# Side-chain replacements in a nanobody designed against a spore germination protein

The target is a spore germination protein, or possibly one domain of it.

Target sequence: MITKKATSVIYPRLRVFSEENFRGLRRTLRGNLGIADIDSVLTGIESLRFFSTNPNATLVLFDRSAFRDNFVILRGNRSIRELDDFLRRGDVESLISSNQRLTPAQVRTIQRTGSLPSGYRLI

Starting nanobody sequence: EVQLVESGGGVVQPGGSLRLSCAASGFTFRDYLMEWVRQAPGKGPEWVSSIGFTGRSTLYADSVKGRFTISRDNSKNTLYLQMNSLRPEDTALYYCARGDGWDIGGLDGSGGYSSQGTLVTVSS

The site on the target comprises strand residues F71 to R75, R78 and I80, a loop running from E82 to R88, and a stretch from R101 into a helix bearing P104 and R108. Both chains are numbered sequentially, without an antibody numbering scheme. All structures and outcomes described here are computed predictions, and no binding has been measured.

The starting nanobody faces the target loop with CDR1 and CDR2, while its residues 102 to 104 lie against the strands and helix. Each design is made from, and compared with, the current lead, which is initially the starting sequence.

## CDR2 and the strand-facing segment

Design 1 carries T54I/G55I/I104V. In CDR2, T54 and G55 hydrogen-bond to target D85, while binder I104 pairs with the backbone of target I73 and rests against V72, L74 and F86. Predicted binding under these replacements is impaired, and no reliable pose emerges. Loss of the threonine hydroxyl, crowding at the glycine or reduced packing at 104 could each contribute.

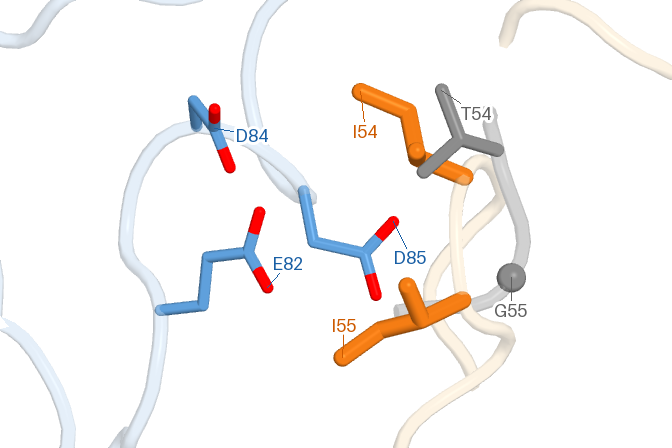
T54I and G55I near target E82, D84 and D85, with old side chains in gray, new ones in orange and target residues in blue. Dashes in these pictures mark polar contacts in a single prediction; the text follows the consensus of the predictions, so the two can differ.

Design 2 carries D31Y/W102F. The backbone of CDR1 residue D31 bonds to target R88, and binder W102 lies against target F71 and R108 while pairing with the I73 backbone. The modelled interaction is essentially undisturbed by the pair, and the lead is unchanged. Y31 and F102 reproduce these contacts, suggesting that a smaller aromatic ring suffices at 102.

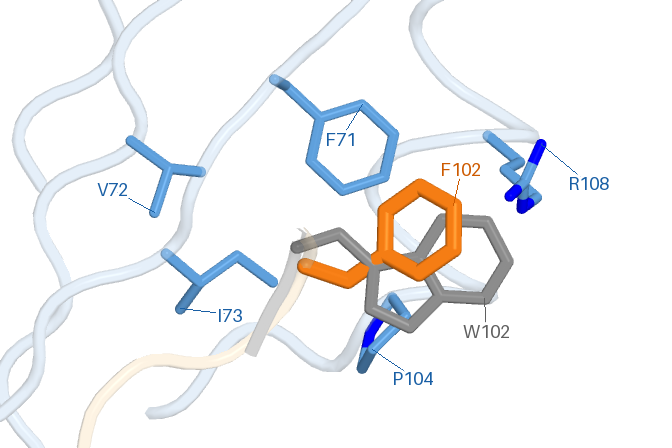
W102F beside target F71, I73, P104 and R108.

Design 3 makes I51L/R56Q in CDR2. I51 only grazes target F86, whereas R56 forms a salt bridge with target E82 and a backbone hydrogen bond to D85. With these replacements, the binder is predicted to grip the target about the same, and neither is kept. L51 remains peripheral, and Q56 retains only the backbone bond, so the salt bridge appears dispensable.

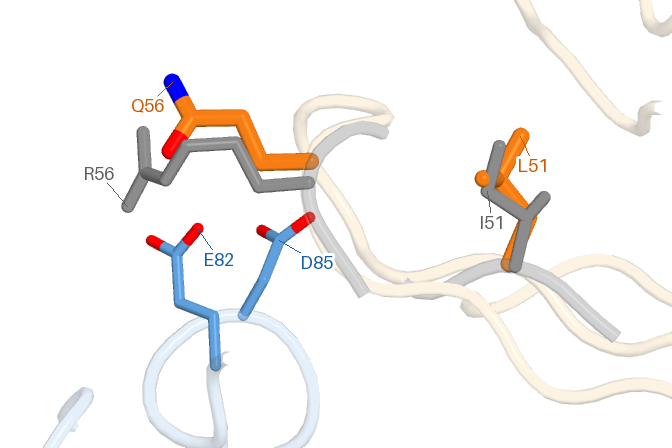
R56Q and I51L with target E82 and D85.

Design 4 carries G99N/W102F in the strand-facing segment. G99 has no steady target contact, and W102 touches target F71, I73 and R108. The pair greatly strengthens predicted binding, and this design becomes the current lead. F102 now rests on target F71 and P104, its backbone bond to I73 passes to binder G101, and binder R56 gains a salt bridge with target E20. N99 makes no steady contact either, but may restrict a segment that glycine leaves flexible. Design 2 suggests that W102F is not sufficient, although neither replacement is tested alone.

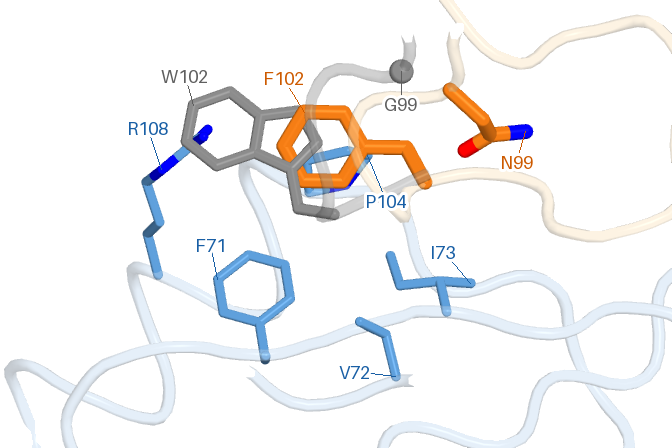
W102F and G99N with target F71, V72, I73, P104 and R108.

## The target loop and its neighbouring strands

Design 5 adds D31Y/F53L/S57R to the new lead. Binder D31 bonds to target R88, F53 bonds to target D85 and covers F86 to R88, and S57 nestles among target E82, D85 and F86. Our model suggests that the combination severely hinders recognition of the target. The binder cannot be placed with confidence, so contacts offer no explanation.

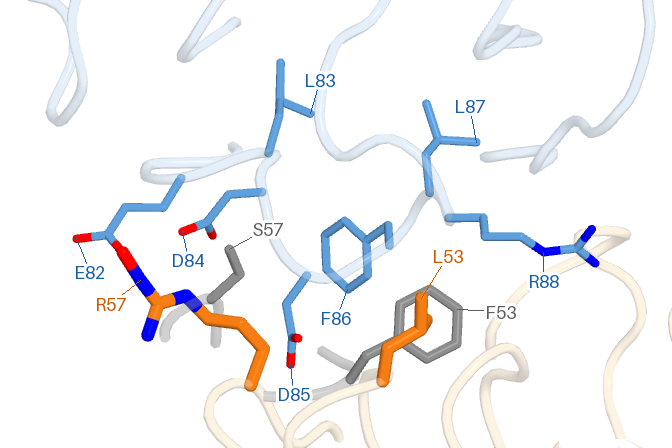
S57R and F53L along target residues E82 to R88.

Design 6 carries L33P/S57R/L107F. CDR1 residue L33 leans on target F86, S57 hydrogen-bonds to target E82 and D85, and binder L107 has no steady partner. Predicted binding under this set is greatly impaired, again without a reliable pose. Proline constrains the backbone and arginine needs far more room than serine, but their roles cannot be separated here.

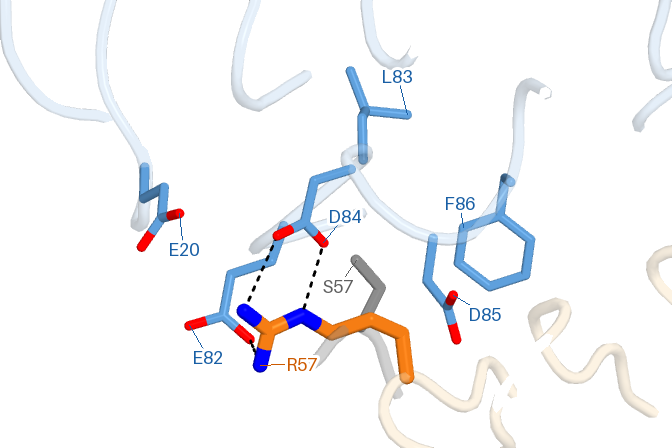
S57R near target E20, E82, D84, D85 and F86.

Design 7 makes F102M/G105D in the strand-facing segment. F102 contacts target F71 and P104, and the G105 backbone bonds to target R78. Due to these replacements, the modelled interaction is undermined. M102 touches target F71 and R108 and pairs with I73, while D105 contacts target L74 and R75 and forms a salt bridge with R78. The links from binder G101 to target I73 and from binder R56 to target E20 disappear, so the added contacts may come at the cost of a better arrangement.

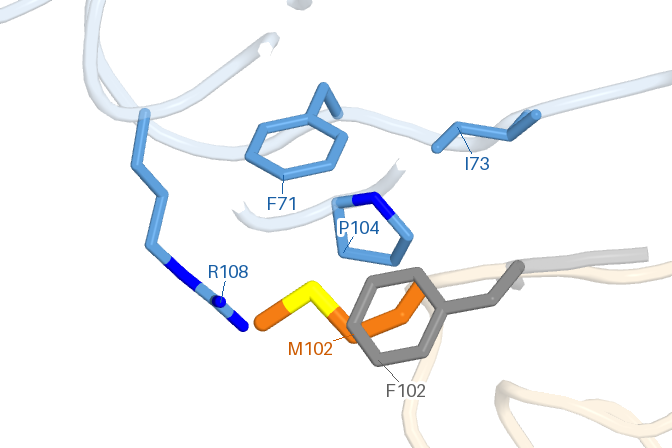
F102M with target F71, I73, P104 and R108.

Design 8 carries only L33P/S57R, replacing the leucine on target F86 and the serine bonded to target E82 and D85. With this pair, the binder is expected to grip the target far worse, and its placement is uncertain. L107F is therefore not needed for the kind of loss seen in design 6.

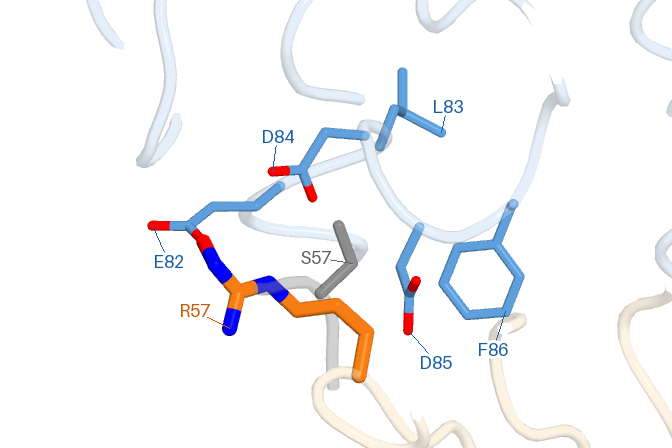
S57R beside target residues E82 to F86.

## The CDR2 turn around target D85

Design 9 carries F53I/T54V. F53 spans target F86 to R88, and T54 bonds to target D85 through both backbone and side chain. The pair greatly weakens predicted binding. The backbone bonds at both positions survive, but I53 packs against target L87 alone, and V54 has no hydroxyl to offer the D85 carboxylate. Both losses plausibly matter.

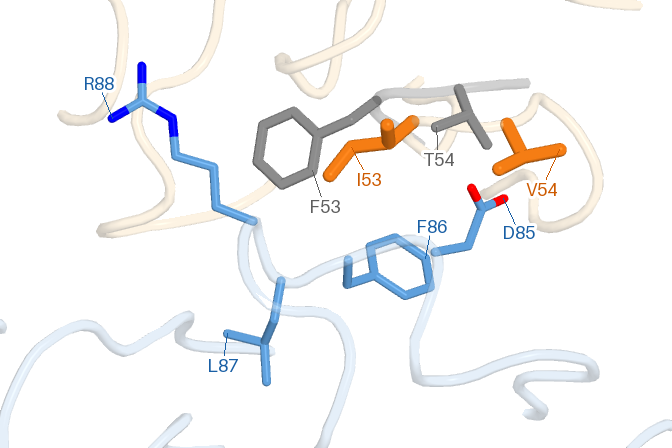
F53I and T54V with target D85, F86, L87 and R88.

Design 10 carries D31Q/G52W/T54Y. D31 bonds to target R88, G52 lightly brushes target D85 and F86, and T54 bonds to target D85. Our model suggests that these replacements severely hinder recognition, leaving no dependable pose. Two large aromatic side chains probably overfill a turn that approaches the target closely.

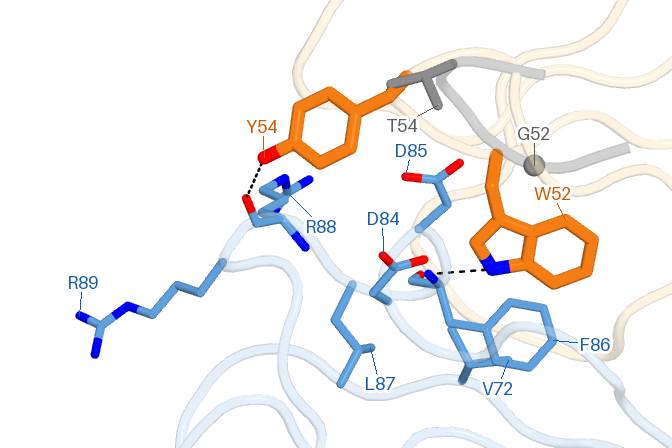
T54Y and G52W with target V72 and residues D84 to R89.

Design 11 makes T54L/S57T, replacing two hydroxyl-bearing residues that contact target D85. Predicted binding under this pair is impaired. T57 keeps the hydrogen bonds of serine and reaches target I80, whereas L54 retains only its backbone bond to target D85. The missing hydroxyl at 54 is a likely cause, although binder R56 and G101 also lose their links to target E20 and I73.

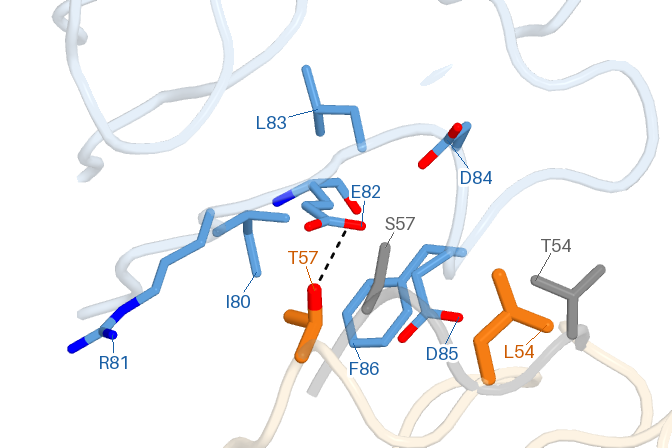
S57T and T54L along target residues I80 to F86.

Design 12 carries F53W/R56K. F53 makes backbone hydrogen bonds with target D85, and R56 pairs with target E20. Due to these replacements, the computed interaction is undermined. K56 preserves the salt bridge, and W53 lies across target D85 to R88 but loses the backbone bonds. The larger ring may hold the turn out of register.

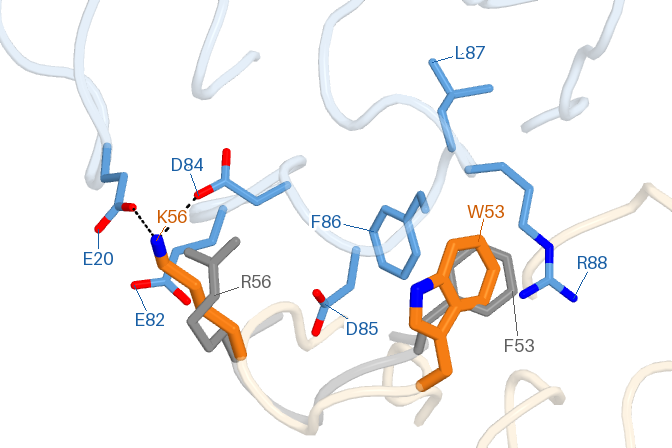
F53W and R56K with target E20, E82 and residues D84 to R88.

Design 13 carries G55I/R56Y. Both original residues bond to target D85 through their backbones, and R56 also reaches target E20. With this pair, the binder is predicted to grip the target far worse, and no trustworthy pose is found. As in design 1, a branched residue at 55 may distort the turn, though the tyrosine could also be responsible.

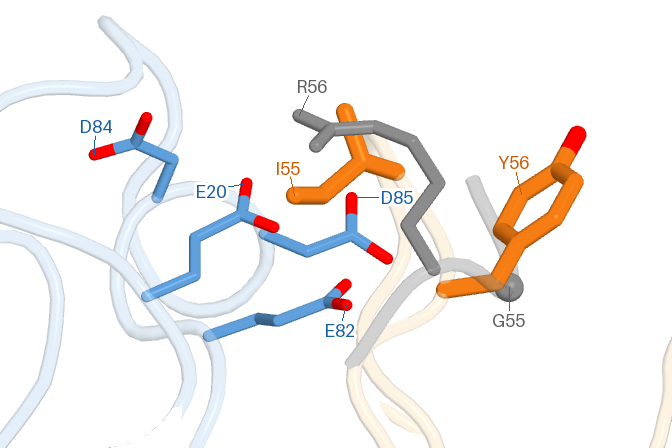
R56Y and G55I laid onto the earlier design's pose, with target E20, E82, D84 and D85.

Design 14 makes L33I/S57T, at two binder positions that touch target F86. The pair leaves predicted binding essentially unchanged and is not carried forward. I33 still meets F86, and T57 keeps the hydrogen bonds to target E82 and D85, as suits their similar chemistry. This tolerance points toward T54L as the liability in design 11. The bond from binder G101 to target I73 is lost here too, so it seems not to be essential.

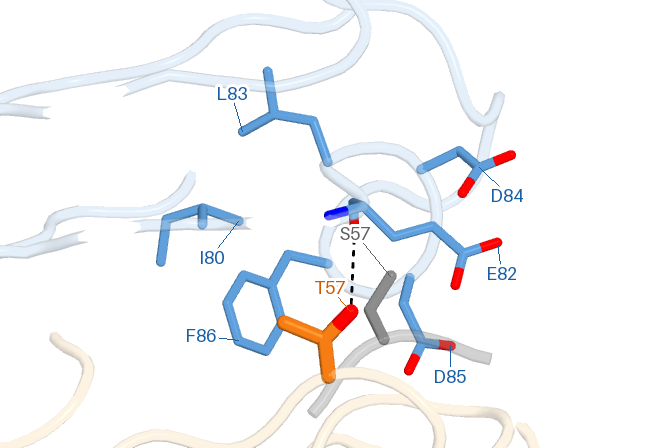
S57T with target I80, E82, D85 and F86.

Design 15 carries G52L/D108T. G52 makes marginal contact with target D85 and F86, as binder D108 does with target R101. Our model suggests that the pair severely hinders recognition, and the pose is unresolved. Together with design 10, this hints that position 52 has little room for a side chain, although neither design isolates it.

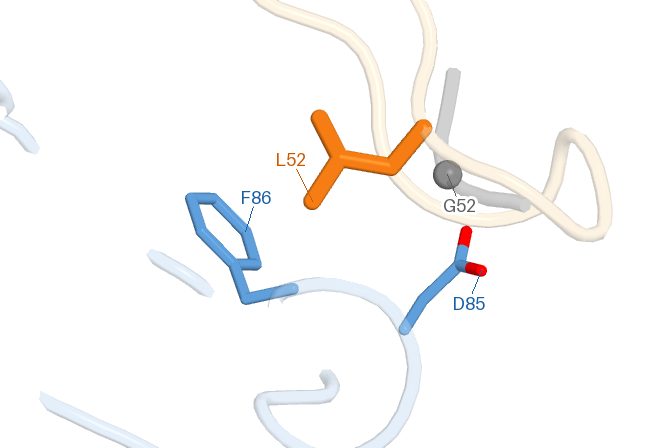
G52L beside target D85 and F86.

## CDR1 and CDR2 along target E82 to R88

Design 16 carries L33P/F53L/S57R. L33 rests on target F86, F53 covers target F86 to R88, and S57 bonds to target E82 and D85. Predicted binding under this combination is improved, and it becomes the current lead. The pose shifts, and R57 forms salt bridges with target E82 and D84, while binder R56 trades target E20 for D84. P33 meets target F86, and L53 keeps the backbone bonds to target D85 while touching L87 and R88.

Only F53L distinguishes this design from design 8, yet F53L and S57R fare very poorly alongside D31Y in design 5. The three replacements thus appear to cooperate, perhaps because smaller residues at 33 and 53 permit a pose in which arginine fits the acidic loop.

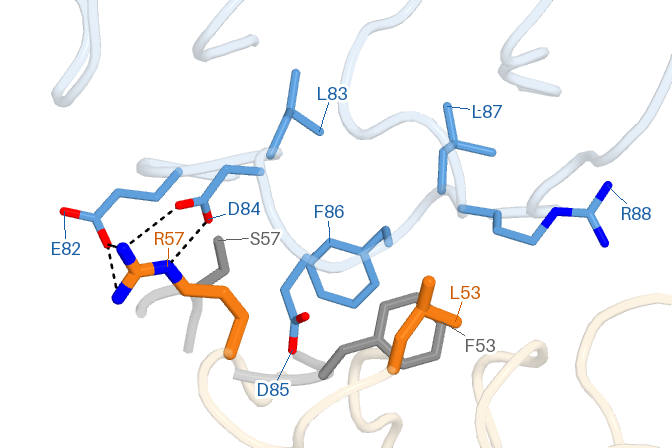
S57R and F53L with target E82, D84, D85, F86, L87 and R88.

Design 17 adds D31Y/Y32H in CDR1. In the current lead, D31 packs against target R88 and forms a salt bridge with it, while Y32 has no steady contact. Due to these replacements, the modelled interaction is reinforced, and both are kept. Y31 lies against R88, H32 makes no steady contact, and binder L53 takes over from P33 on target F86. An aromatic ring can pair favorably with arginine, but D31Y brings no evident gain in design 2. Salt bridges from binder R56 to target D85 and binder D100 to target R108 are also lost, so contacts do not fully explain the result.

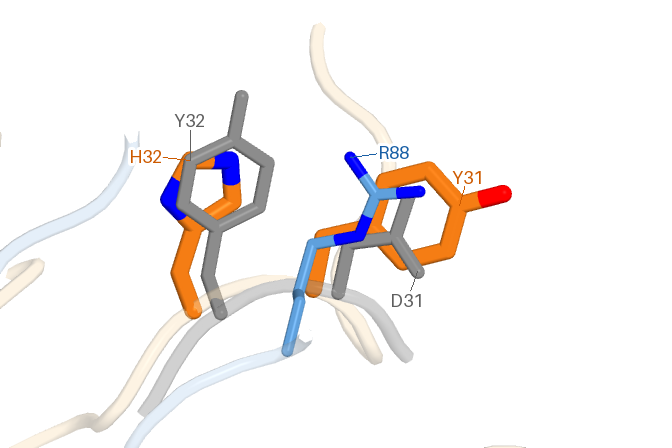
D31Y and Y32H beside target R88.

## The interface as a whole

Design 17 is the best overall. It carries D31Y/Y32H/L33P/F53L/S57R/G99N/W102F, has a confidently modelled interface, and is predicted to bind far better than the starting nanobody.

Final nanobody sequence: EVQLVESGGGVVQPGGSLRLSCAASGFTFRYHPMEWVRQAPGKGPEWVSSIGLTGRRTLYADSVKGRFTISRDNSKNTLYLQMNSLRPEDTALYYCARNDGFDIGGLDGSGGYSSQGTLVTVSS

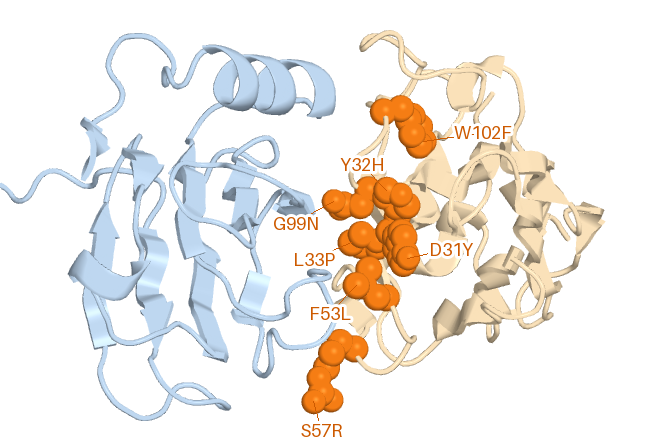
The final complex, with the target in pale blue, the binder in pale orange and side chains that differ from the start as orange spheres.

The predictions favor a CDR2 turn that surrounds target D85 with hydrogen bonds, with threonine at 54 and glycines at 52 and 55. Arginines at 56 and 57 complement target D84 and E82, although R57 succeeds only in the company of both P33 and L53. Nonpolar L53 and L59 flank target F86, and aromatic Y31 and W47 lie against target R88 and R78, respectively.

Along the strands, the predictions favor N99 together with F102. In the final pose, binder N99 bonds to the backbone of target I73 and joins P33 on target V72. Binder D100 contacts target F71 and R108, and binder D103 pairs with target R101, while F102 is no longer among the main contacts.

The predictions disfavor designs with bulky residues at 52 or 55, nonpolar or aromatic replacements at 54, or isoleucine or tryptophan at 53, though each of these is seen only in combination. An added salt bridge does not by itself signal a better design, and replacements that fare poorly in one combination can be favored in another.